Scientist: The target is the archaeal large ribosomal subunit protein eL19: MMSLKAQRRMAAEILKCGENRVYFDPYLIEEIKMAITRDDIRSLIKDGLIKKNYKKGISNYRKNLRHQRKKRGLARGLGKRKGKRTARTPKKEAWMKRIRAQRRELKKLRDRKQITIANYRKLYKNAKGGMFNSVAQMNRYIKEKGLLKRGR

The starting nanobody, numbered sequentially along its chain, is: QVQLQESGGGLVQAGGSLTLSCAVSGLTSRNYAIGWFRQAPGKEREFVAAISLRFGLTYYTDSVKGRFTISRDNAKNTVFLQMNSLKPEDTAVYYCAAARFALRRFIEDPDNADYWGQGTQVTVSS

This is the structural model for those sequences.
Amino acid sequence: MMSLKAQRRMAAEILKCGENRVYFDPYLIEEIKMAITRDDIRSLIKDGLIKKNYKKGISNYRKNLRHQRKKRGLARGLGKRKGKRTARTPKKEAWMKRIRAQRRELKKLRDRKQITIANYRKLYKNAKGGMFNSVAQMNRYIKEKGLLKRGR
Amino acid sequence: QVQLQESGGGLVQAGGSLTLSCAVSGLTSRNYAIGWFRQAPGKEREFVAAISLRFGLTYYTDSVKGRFTISRDNAKNTVFLQMNSLKPEDTAVYYCAAARFALRRFIEDPDNADYWGQGTQVTVSS
């Protein structure tokens, strides 16, 4: 019995797609069996009776799920941190974050008149010199040394 | 514009013969089936016979096989239905119809026809 193999091959060549993407309308099977020449196949394609199916797409579901997890701060555990800390966060960048936070706090204390201008300048130099690792440590030092002014 | 015009109907005695013609104009593609349907008074329109214009494939309902022959004249764009050994139950209005899609869809549901003619009366007396 005649098969549709030759017709499918011809259609795939004309449509420039894989044979598995060639669609034959099931109701047209008898007519397609009678299509012997490439001109027959071209006419059937022109009229939309033989078609090219859409390509199977690559799903982006897992990509989107991973993106949403990272947006929420997930998937950031030690198993996901495979490089050295300095490769992930440059030493200079880490220091800049620390120093900027300390300077912001010192400006607030100065502007609220909770430290003298002289102590502000001294603490600013000490922060630049790396005396404090955090804002919390700096504030403890200020309190411990009695540098806070009463009121204002 | 596609137009179908039937002719050849009339009155004939049982056992007699008629030839129906369907003149077809306005088709821009040969990927059509031309078919004959009939409707007796008080009954639904039913498929009789069809021919594929491109490939010449023919189909007949069981009740007319061996008695009716569908053919076409490519030069005249005309489809013929030769009806032999006519019976009183063949009495109906015969319609020519055209469909772009698969012949089987056309056979299964007459509402799938794209174009219809006006019909011609065939009456078979006993």
């Amino acid at each position: 019995m005649m098969s549709l193999k030759a017709q499918r091959r011809m259609a795939a060549e004309i449509l420039k797609c894989g044979e598995n993407r060639v669609y034959f309308d099931p109701y047209l099977i008898e007519e397609i069996k009678m299509a012997i020449t490439r001109d027959d196949i071209r006419s059937l394609i022109k009229d939309g009776l033989i078609k090219k199916n859409y390509k199977k797409g690559i799903s982006n579901y897992r990509k989107n799920l991973r993106h949403q997890r990272k947006k929420r701060g997930l998937a950031r555990g030690l198993g996901k941190r495979k490089g050295k800390r300095t490769a992930r966060t440059p030493k200079k960048e880490a220091w800049m974050k620390r120093i900027r936070a300390q300077r912001r706090e010192l400006k607030k204390l100065r502007d609220r008149k909770q430290i003298t201008i002289a102590n502000y300048r001294k603490l600013y130099k000490n922060a630049k010199g790396g005396m404090f690792n955090s804002v919390a440590q700096m504030n403890r030092y200020i309190k411990e040394k009695g540098l806070l002014k009463r009121g204002r | 514009q596609v137009q179908l015009q039937e002719s050849g109907g009339g009155l004939v005695q049982a056992g007699g013969s008629l030839t129906l013609s369907c003149a077809v104009s306005g088709l821009t593609s040969r990927n059509y089936a031309i078919g004959w349907f009939r409707q007796a008074p008080g009954k639904e329109r039913e498929f009789v016979a069809a021919i594929s214009l491109r490939f010449g494939l023919t189909y007949y309902t069981d009740s007319v096989k061996g008695r009716f022959t569908i053919s076409r004249d490519n030069a005249k764009n005309t489809v013929f239905l030769q009806m032999n050994s006519l019976k009183p139950e063949d009495t109906a209005v015969y319609y020519c119809a055209a469909a772009r899609f698969a012949l089987r869809r056309f056979i299964e549901d007459p509402d799938n026809a794209d174009y219809w003619g006006q019909g011609t009366q065939v009456t078979v007396s006993s």

Colleague: Every structure and outcome here is computed, with no experimental confirmation.

Scientist: In the first round, the binder gets asparagine in place of Ser29, tryptophan in place of Asn31, tyrosine in place of Arg54 and asparagine in place of Leu103. Would predicted binding get stronger?

Colleague: No, it would weaken, and the variant has no reliable pose. In the template, our best design so far, CDR1's Ser29 and Asn31 hydrogen-bond to the target's Asp47, while CDR2's Arg54 forms a salt bridge with its Asp40. Tyrosine lacks that charge and tryptophan is far bulkier than asparagine, so this polar network probably suffers.

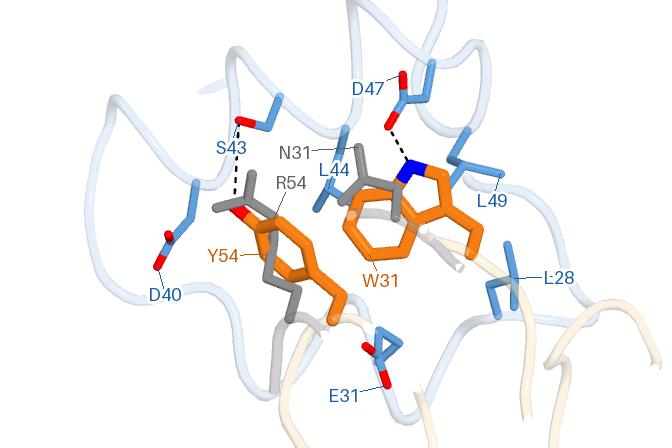
Tryptophan in place of Asn31 and tyrosine in place of Arg54 near the target's Asp40, Ser43 and Asp47, with old side chains gray, new ones orange and target residues blue. Only one of the repeated predictions is pictured each time, with dashes for its possible hydrogen bonds; the description keeps to bonds found in a majority of the models.

Scientist: Summarise the predicted consequence of asparagine in place of Arg100 and serine in place of Ala102.

Colleague: Reduced binding, with no dependable placement. In CDR3, Arg100 makes a salt bridge to the target's Asp47, and Ala102 rests against its Tyr27 and Leu28. Losing the charge could hurt, as could putting a hydroxyl beside a hydrophobic patch.

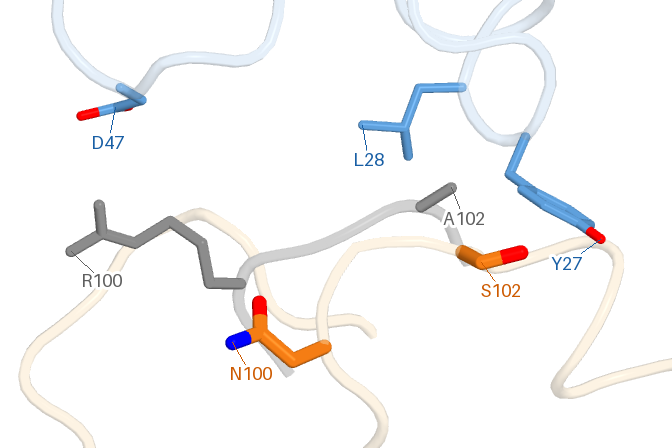
Asparagine in place of Arg100 and serine in place of Ala102, with the target's Tyr27, Leu28 and Asp47.

Scientist: With tyrosine in place of Phe55, serine in place of Leu103 and tyrosine in place of Arg105, is the modelled binder worse than the template?

Colleague: Yes, it is predicted to bind worse, and its position is uncertain. CDR2's Phe55 lies against the target's Glu31, Met34, Ala35 and Asp40, where an added hydroxyl may not fit. Replacing CDR3's Arg105 also removes the charge that pairs with the target's Asp25.

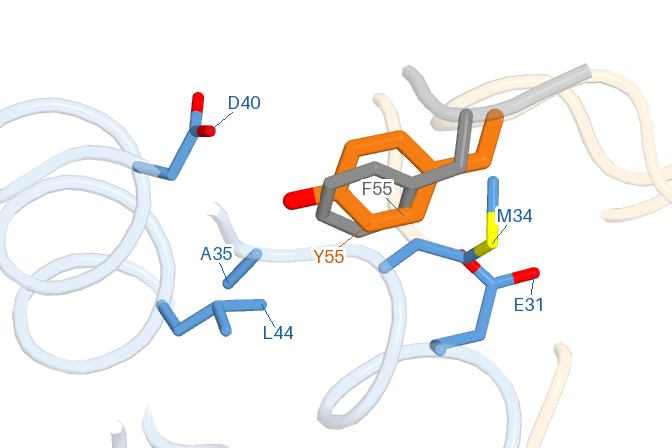
Tyrosine in place of Phe55, beside the target's Glu31, Met34, Ala35 and Asp40.

Scientist: Can I order arginine in place of Phe55 and phenylalanine in place of Tyr59 without expecting to lose binding?

Colleague: No, predicted binding drops, and no convincing pose emerges. Tyr59, in CDR2, only grazes the target's Glu30, so I suspect the other swap more. Arginine might seem suited to the nearby acids, but it gives up the flat ring that covers the target's Met34 and Ala35.

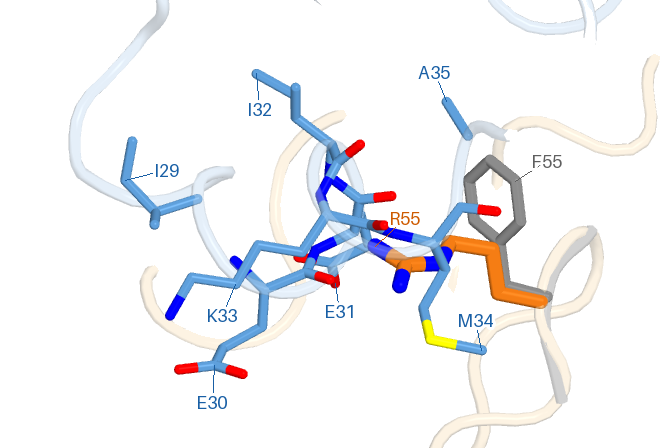
Arginine in place of Phe55, laid onto the template's pose, near the target's Glu30, Glu31, Met34 and Ala35.

Scientist: So if I introduce aspartate in place of Asn31 and lysine in place of Tyr59, does predicted binding go down?

Colleague: Yes, it drops, leaving no trustworthy pose. The binder's Asn31 hydrogen-bonds to the target's Ser43, including its backbone, and to Asp47. Aspartate keeps the shape but trades a hydrogen-bond donor for a negative charge, which Asp47 would probably repel. The lysine's share is unknown.

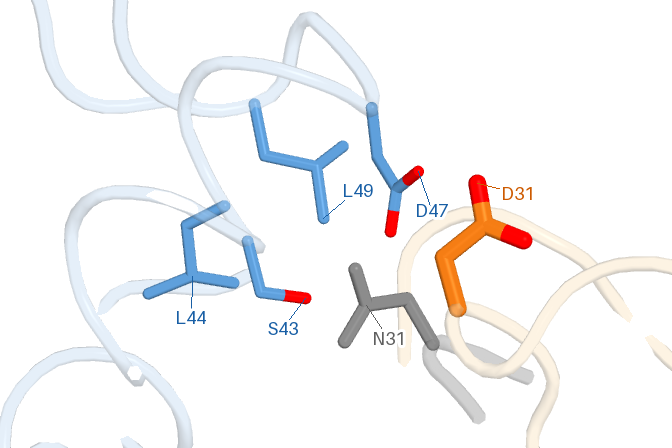
Aspartate in place of Asn31, with the target's Ser43, Leu44, Asp47 and Leu49.

Scientist: If the binder carried threonine in place of Ser29, leucine in place of Phe55 and serine in place of Arg105, would modelled binding get stronger?

Colleague: No, it would weaken instead, with no settled pose. Threonine keeps the hydroxyl that meets the target's Asp47, but leucine offers less surface than the ring, and serine cannot form a salt bridge with the target's Asp25. Either loss could contribute.

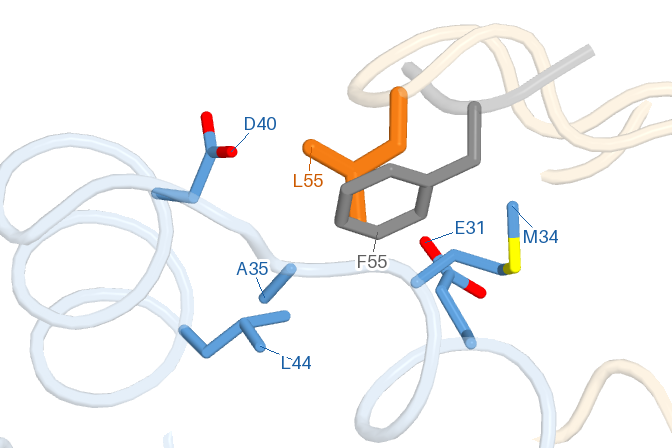
Leucine in place of Phe55, among the target's Glu31, Met34, Ala35 and Leu44.

Scientist: What is the predicted consequence of leucine in place of Phe101 and phenylalanine in place of Asp109?

Colleague: Enhanced binding, so this becomes the template. Both swaps are in CDR3. Phe101 touched the target's Leu49, whereas leucine lies against its Leu28 and Glu31. Asp109 had no stable partner, but phenylalanine reaches the target's Lys145 and Leu147.

Elsewhere, the binder's Phe55 picks up the target's Leu44, the Leu103 backbone hydrogen-bonds to the target's Glu31, and the binder's Glu108 hydrogen-bonds to the target's Tyr27. The loop seems to reseat, perhaps helped by shedding a negative charge near an acidic surface, though neither swap can take the credit alone.

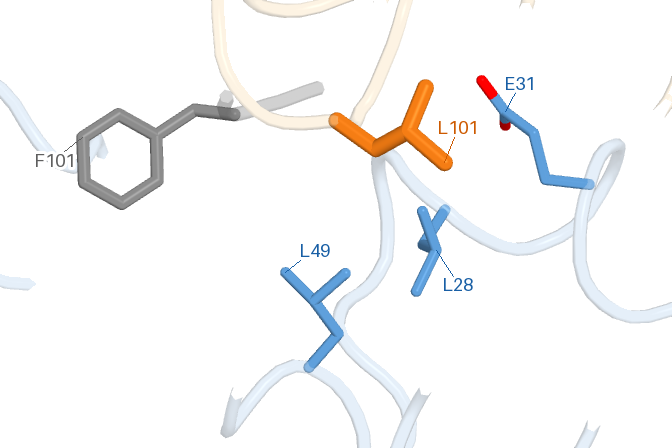
Leucine in place of Phe101, with the old binder laid onto the new pose, near the target's Leu28, Glu31 and Leu49.

Scientist: Is the binder predicted to be worse than this template with phenylalanine in place of Ser52 and tyrosine in place of Ile107?

Colleague: Yes, far worse, and it cannot be placed reliably. CDR2's Ser52 just brushes the target's Glu31, and CDR3's Ile107 has no lasting contact. Two new rings might crowd the loops, but the contacts don't explain so large a drop.

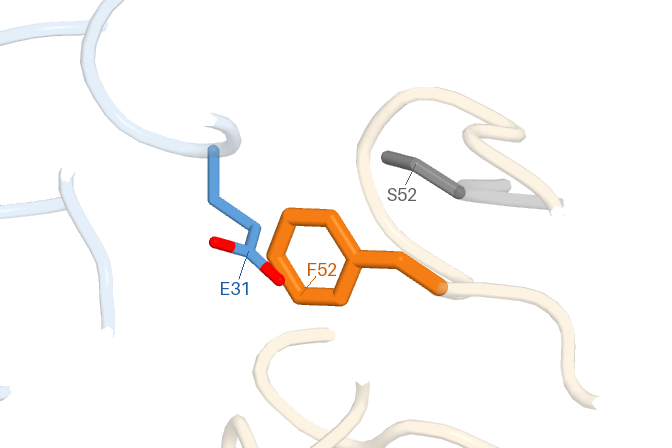
Phenylalanine in place of Ser52, beside the target's Glu31.

Scientist: Can I order methionine in place of Phe55 and histidine in place of Tyr59 and expect binding to hold?

Colleague: No, predicted binding falls sharply, without a credible pose. Phe55 now spans the target's surface from Glu31 and Met34 across to Leu44. Methionine is hydrophobic too, but a flexible chain may fill that space less well than a rigid ring. The histidine could also contribute.

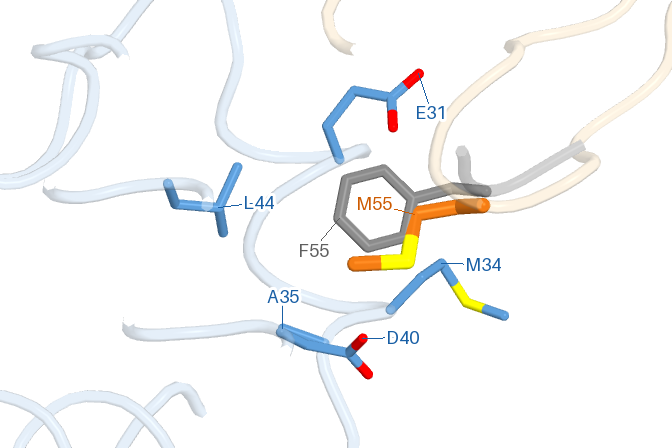
Methionine in place of Phe55, with the target's Glu31, Met34, Ala35 and Leu44.

Scientist: If I introduce isoleucine in place of Asn31, methionine in place of Phe55, asparagine in place of Tyr59 and valine in place of Arg104, does computed binding go down?

Colleague: Yes, steeply, and the pose is unresolved. Besides losing the ring again, the binder loses the amide that bonds to the target's Ser43 and Asp47. Valine is also much shorter than CDR3's Arg104, which leans on the target's Tyr27.

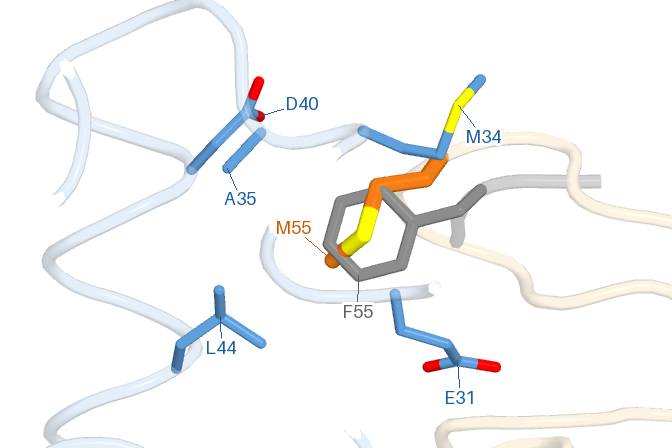
Methionine in place of Phe55, near the target's Met34, Ala35, Asp40 and Leu44.

Scientist: Would tryptophan in place of Ala102, tryptophan in place of Leu103 and histidine in place of Arg105 strengthen predicted binding?

Colleague: No, it would weaken greatly, with no clear docking position. Ala102 already sits against the target's Tyr27 and Leu28, and the Leu103 backbone bonds to its Glu31, so two bulky rings may push the loop away. Histidine, mostly uncharged, is also a poor stand-in for arginine opposite the target's Asp25.

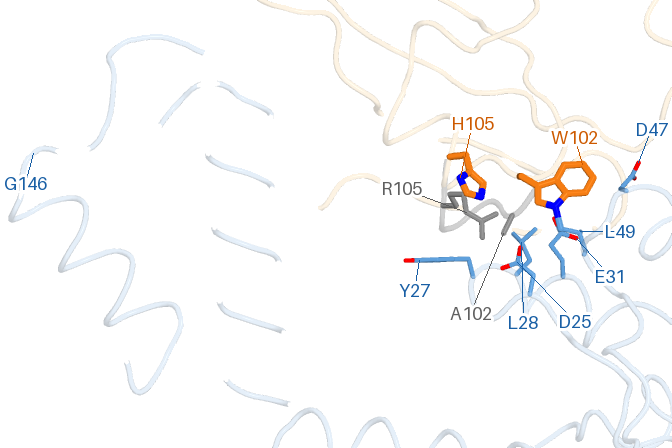
Tryptophan in place of Ala102 and histidine in place of Arg105, with the target's Asp25, Tyr27, Leu28 and Glu31.

Scientist: Summarise the prediction for valine in place of Ile34, phenylalanine in place of Ser52, glycine in place of Ala102 and asparagine in place of Asp111.

Colleague: Enhanced binding, and all four swaps enter the template. Phe52 presses against the target's Glu31, which serine only skimmed. Gly102 makes lighter contact than alanine did, CDR1's position 34 stays off the target, and CDR3's position 111 lets go of the target's Thr116 and Ala118.

The binder's Arg100 regains its salt bridge to Asp47, while its Leu101 leaves the target's Glu31 and its Glu108 leaves Tyr27. Phe52 appeared earlier in a much weaker prediction, so its neighbours seem to matter. Glycine may make room for it, but that is a guess.

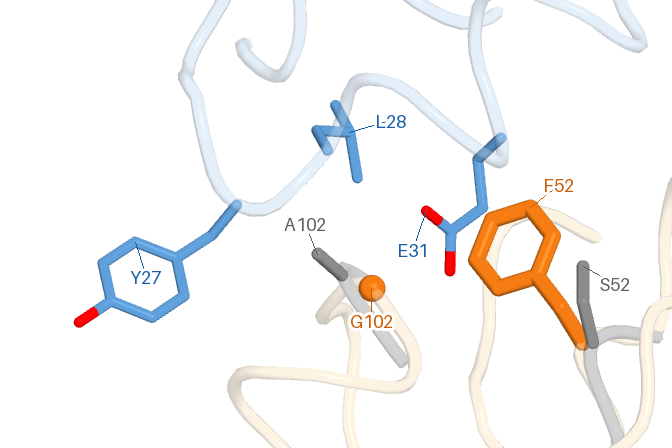
Phenylalanine in place of Ser52 and glycine in place of Ala102, with the target's Tyr27, Leu28 and Glu31.

Scientist: With isoleucine in place of Phe55, valine in place of Leu103, isoleucine in place of Arg104 and isoleucine in place of Arg105, is the modelled binder worse?

Colleague: Yes, much worse, and no pose stands out. The ring over the target's Met34 goes, as do both arginines along its Tyr27 and the charge facing its Asp25. Short, branched side chains probably cannot replace that reach or charge.

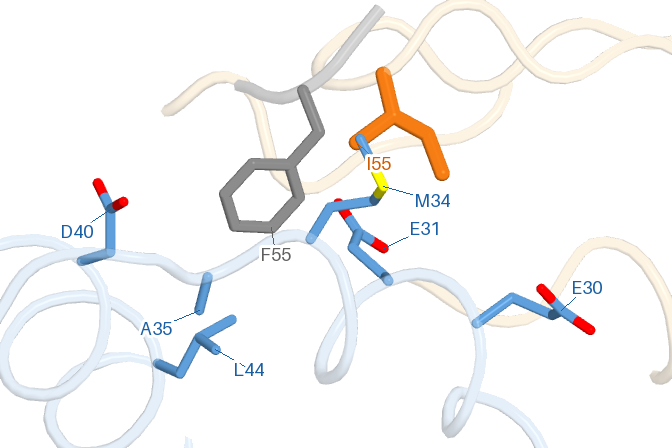
Isoleucine in place of Phe55, among the target's Glu30, Glu31, Met34, Ala35 and Leu44.

Scientist: Can I order lysine in place of Arg104, tyrosine in place of Ile107 and leucine in place of Ala113 without a predicted loss?

Colleague: Yes, binding is expected to improve, and this is the new template. Lysine lies on the target's Tyr27 as arginine did, keeping a long, positive side chain there. CDR3 positions 107 and 113 have no consistent target contact before or after. They might shape the loop, but the contacts leave the gain unexplained.

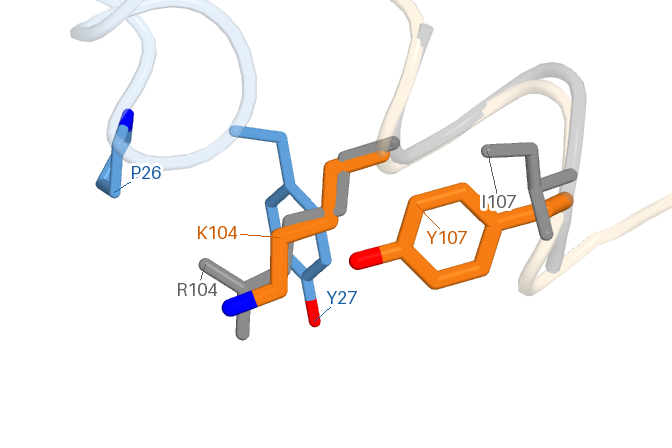
Lysine in place of Arg104 and tyrosine in place of Ile107, with the target's Pro26 and Tyr27.

Scientist: So with threonine in place of Asn31, arginine in place of Leu103, proline in place of Arg105 and arginine in place of Phe109, does predicted binding go down?

Colleague: Yes, it drops a long way, and the placement is unreliable. Threonine may be too short to bridge the target's Ser43 and Asp47. Proline removes the charge opposite its Asp25 and constrains the loop. The binder also loses Phe109, which in this template lies against the target's Tyr27.

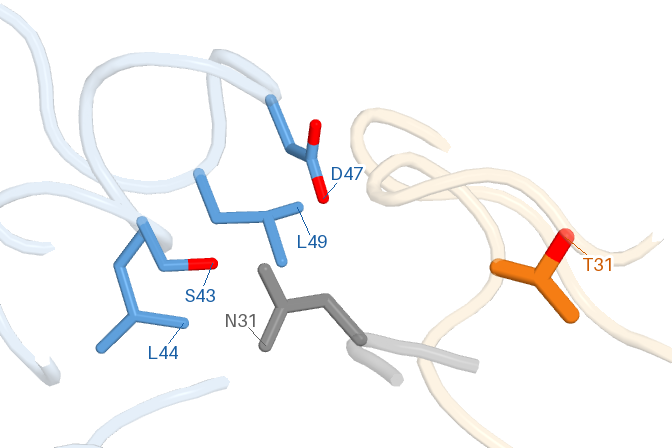
Threonine in place of Asn31, laid onto the template's pose, beside the target's Ser43, Asp47 and Leu49.

Scientist: If the binder carried serine in place of Phe52 and aspartate in place of Phe109, would predicted binding get stronger?

Colleague: No, it would weaken greatly. With these starting residues restored, Ser52 hardly reaches the target's Glu31 and Asp109 only grazes its Tyr27. The binder's Leu101 gains contact with the target's Leu28 and Glu31, apparently without compensating. That supports keeping the two rings, though it doesn't separate their contributions.

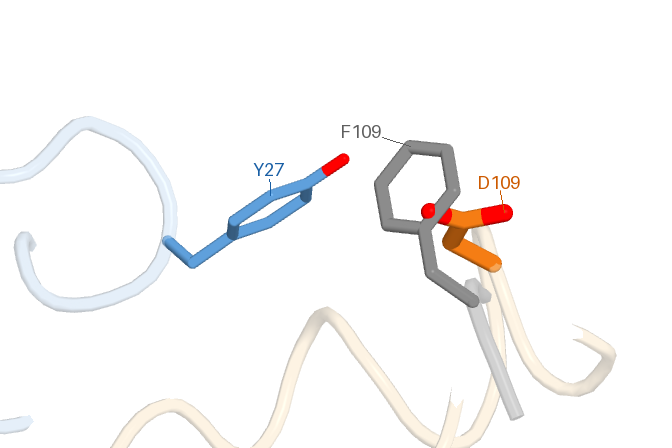
Aspartate in place of Phe109, next to the target's Tyr27.

Scientist: What is the predicted consequence of leucine in place of Gly102, arginine in place of Lys104 and alanine in place of Leu113?

Colleague: Greatly reduced binding, with no firm pose. Gly102 sits just off the target's Leu28 and Glu31, where leucine may be too large. The other swaps undo part of an earlier gain, so crowding may not be the whole cause.

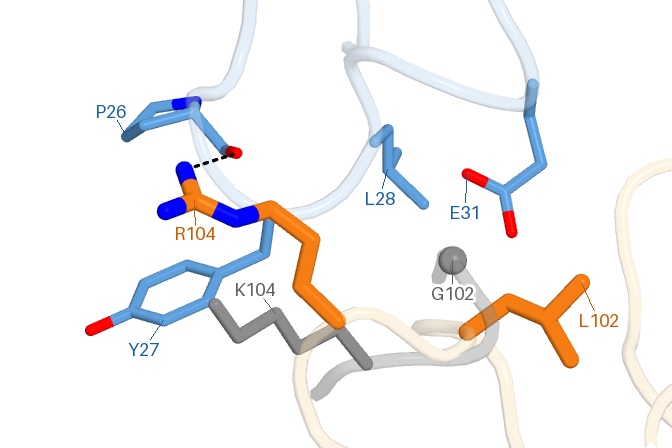
Leucine in place of Gly102 and arginine in place of Lys104, with the target's Pro26, Tyr27, Leu28 and Glu31.

Scientist: Which design comes out best overall?

Colleague: The template from round fourteen, carrying Val34, Phe52, Leu101, Gly102, Lys104, Tyr107, Phe109, Asn111 and Leu113. It is predicted to bind far better than the start, with moderate confidence in its interface. Its sequence is: QVQLQESGGGLVQAGGSLTLSCAVSGLTSRNYAVGWFRQAPGKEREFVAAIFLRFGLTYYTDSVKGRFTISRDNAKNTVFLQMNSLKPEDTAVYYCAAARLGLKRFYEFPNNLDYWGQGTQVTVSS

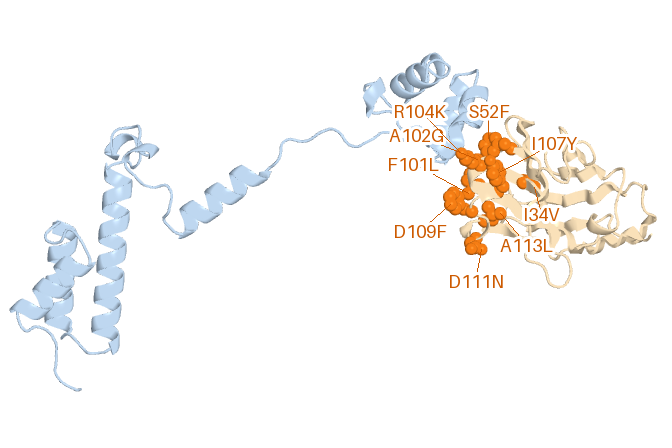
The final complex, with the target pale blue, the binder pale orange and side chains that differ from the start as orange spheres.

Scientist: What does this target want from a binder?

Colleague: The predictions favor meeting its acidic residues with positive charges and hydrogen-bond donors. The binder's Arg54 pairs with the target's Asp40, Arg100 with Asp47 and Arg105 with Asp25, while the small, polar Ser29 and Asn31 serve the target's Asp47 and Ser43.

They also favor phenylalanine at binder positions 52, 55 and 109, covering the target's Glu31, Met34 and Tyr27. Leu57 adds packing against the target's Glu30 and Glu31. In CDR3, they favor a tiny residue at 102, Leu103 with its backbone bonded to the target's Glu31, and a long, positive side chain at 104 along Tyr27.

They disfavor replacing Asn31, Phe55 or Arg105, adding bulk at 102, or putting aspartate at 31 or 109. Every round combines swaps, so these preferences are inferences, and a residue's value can depend on its neighbours.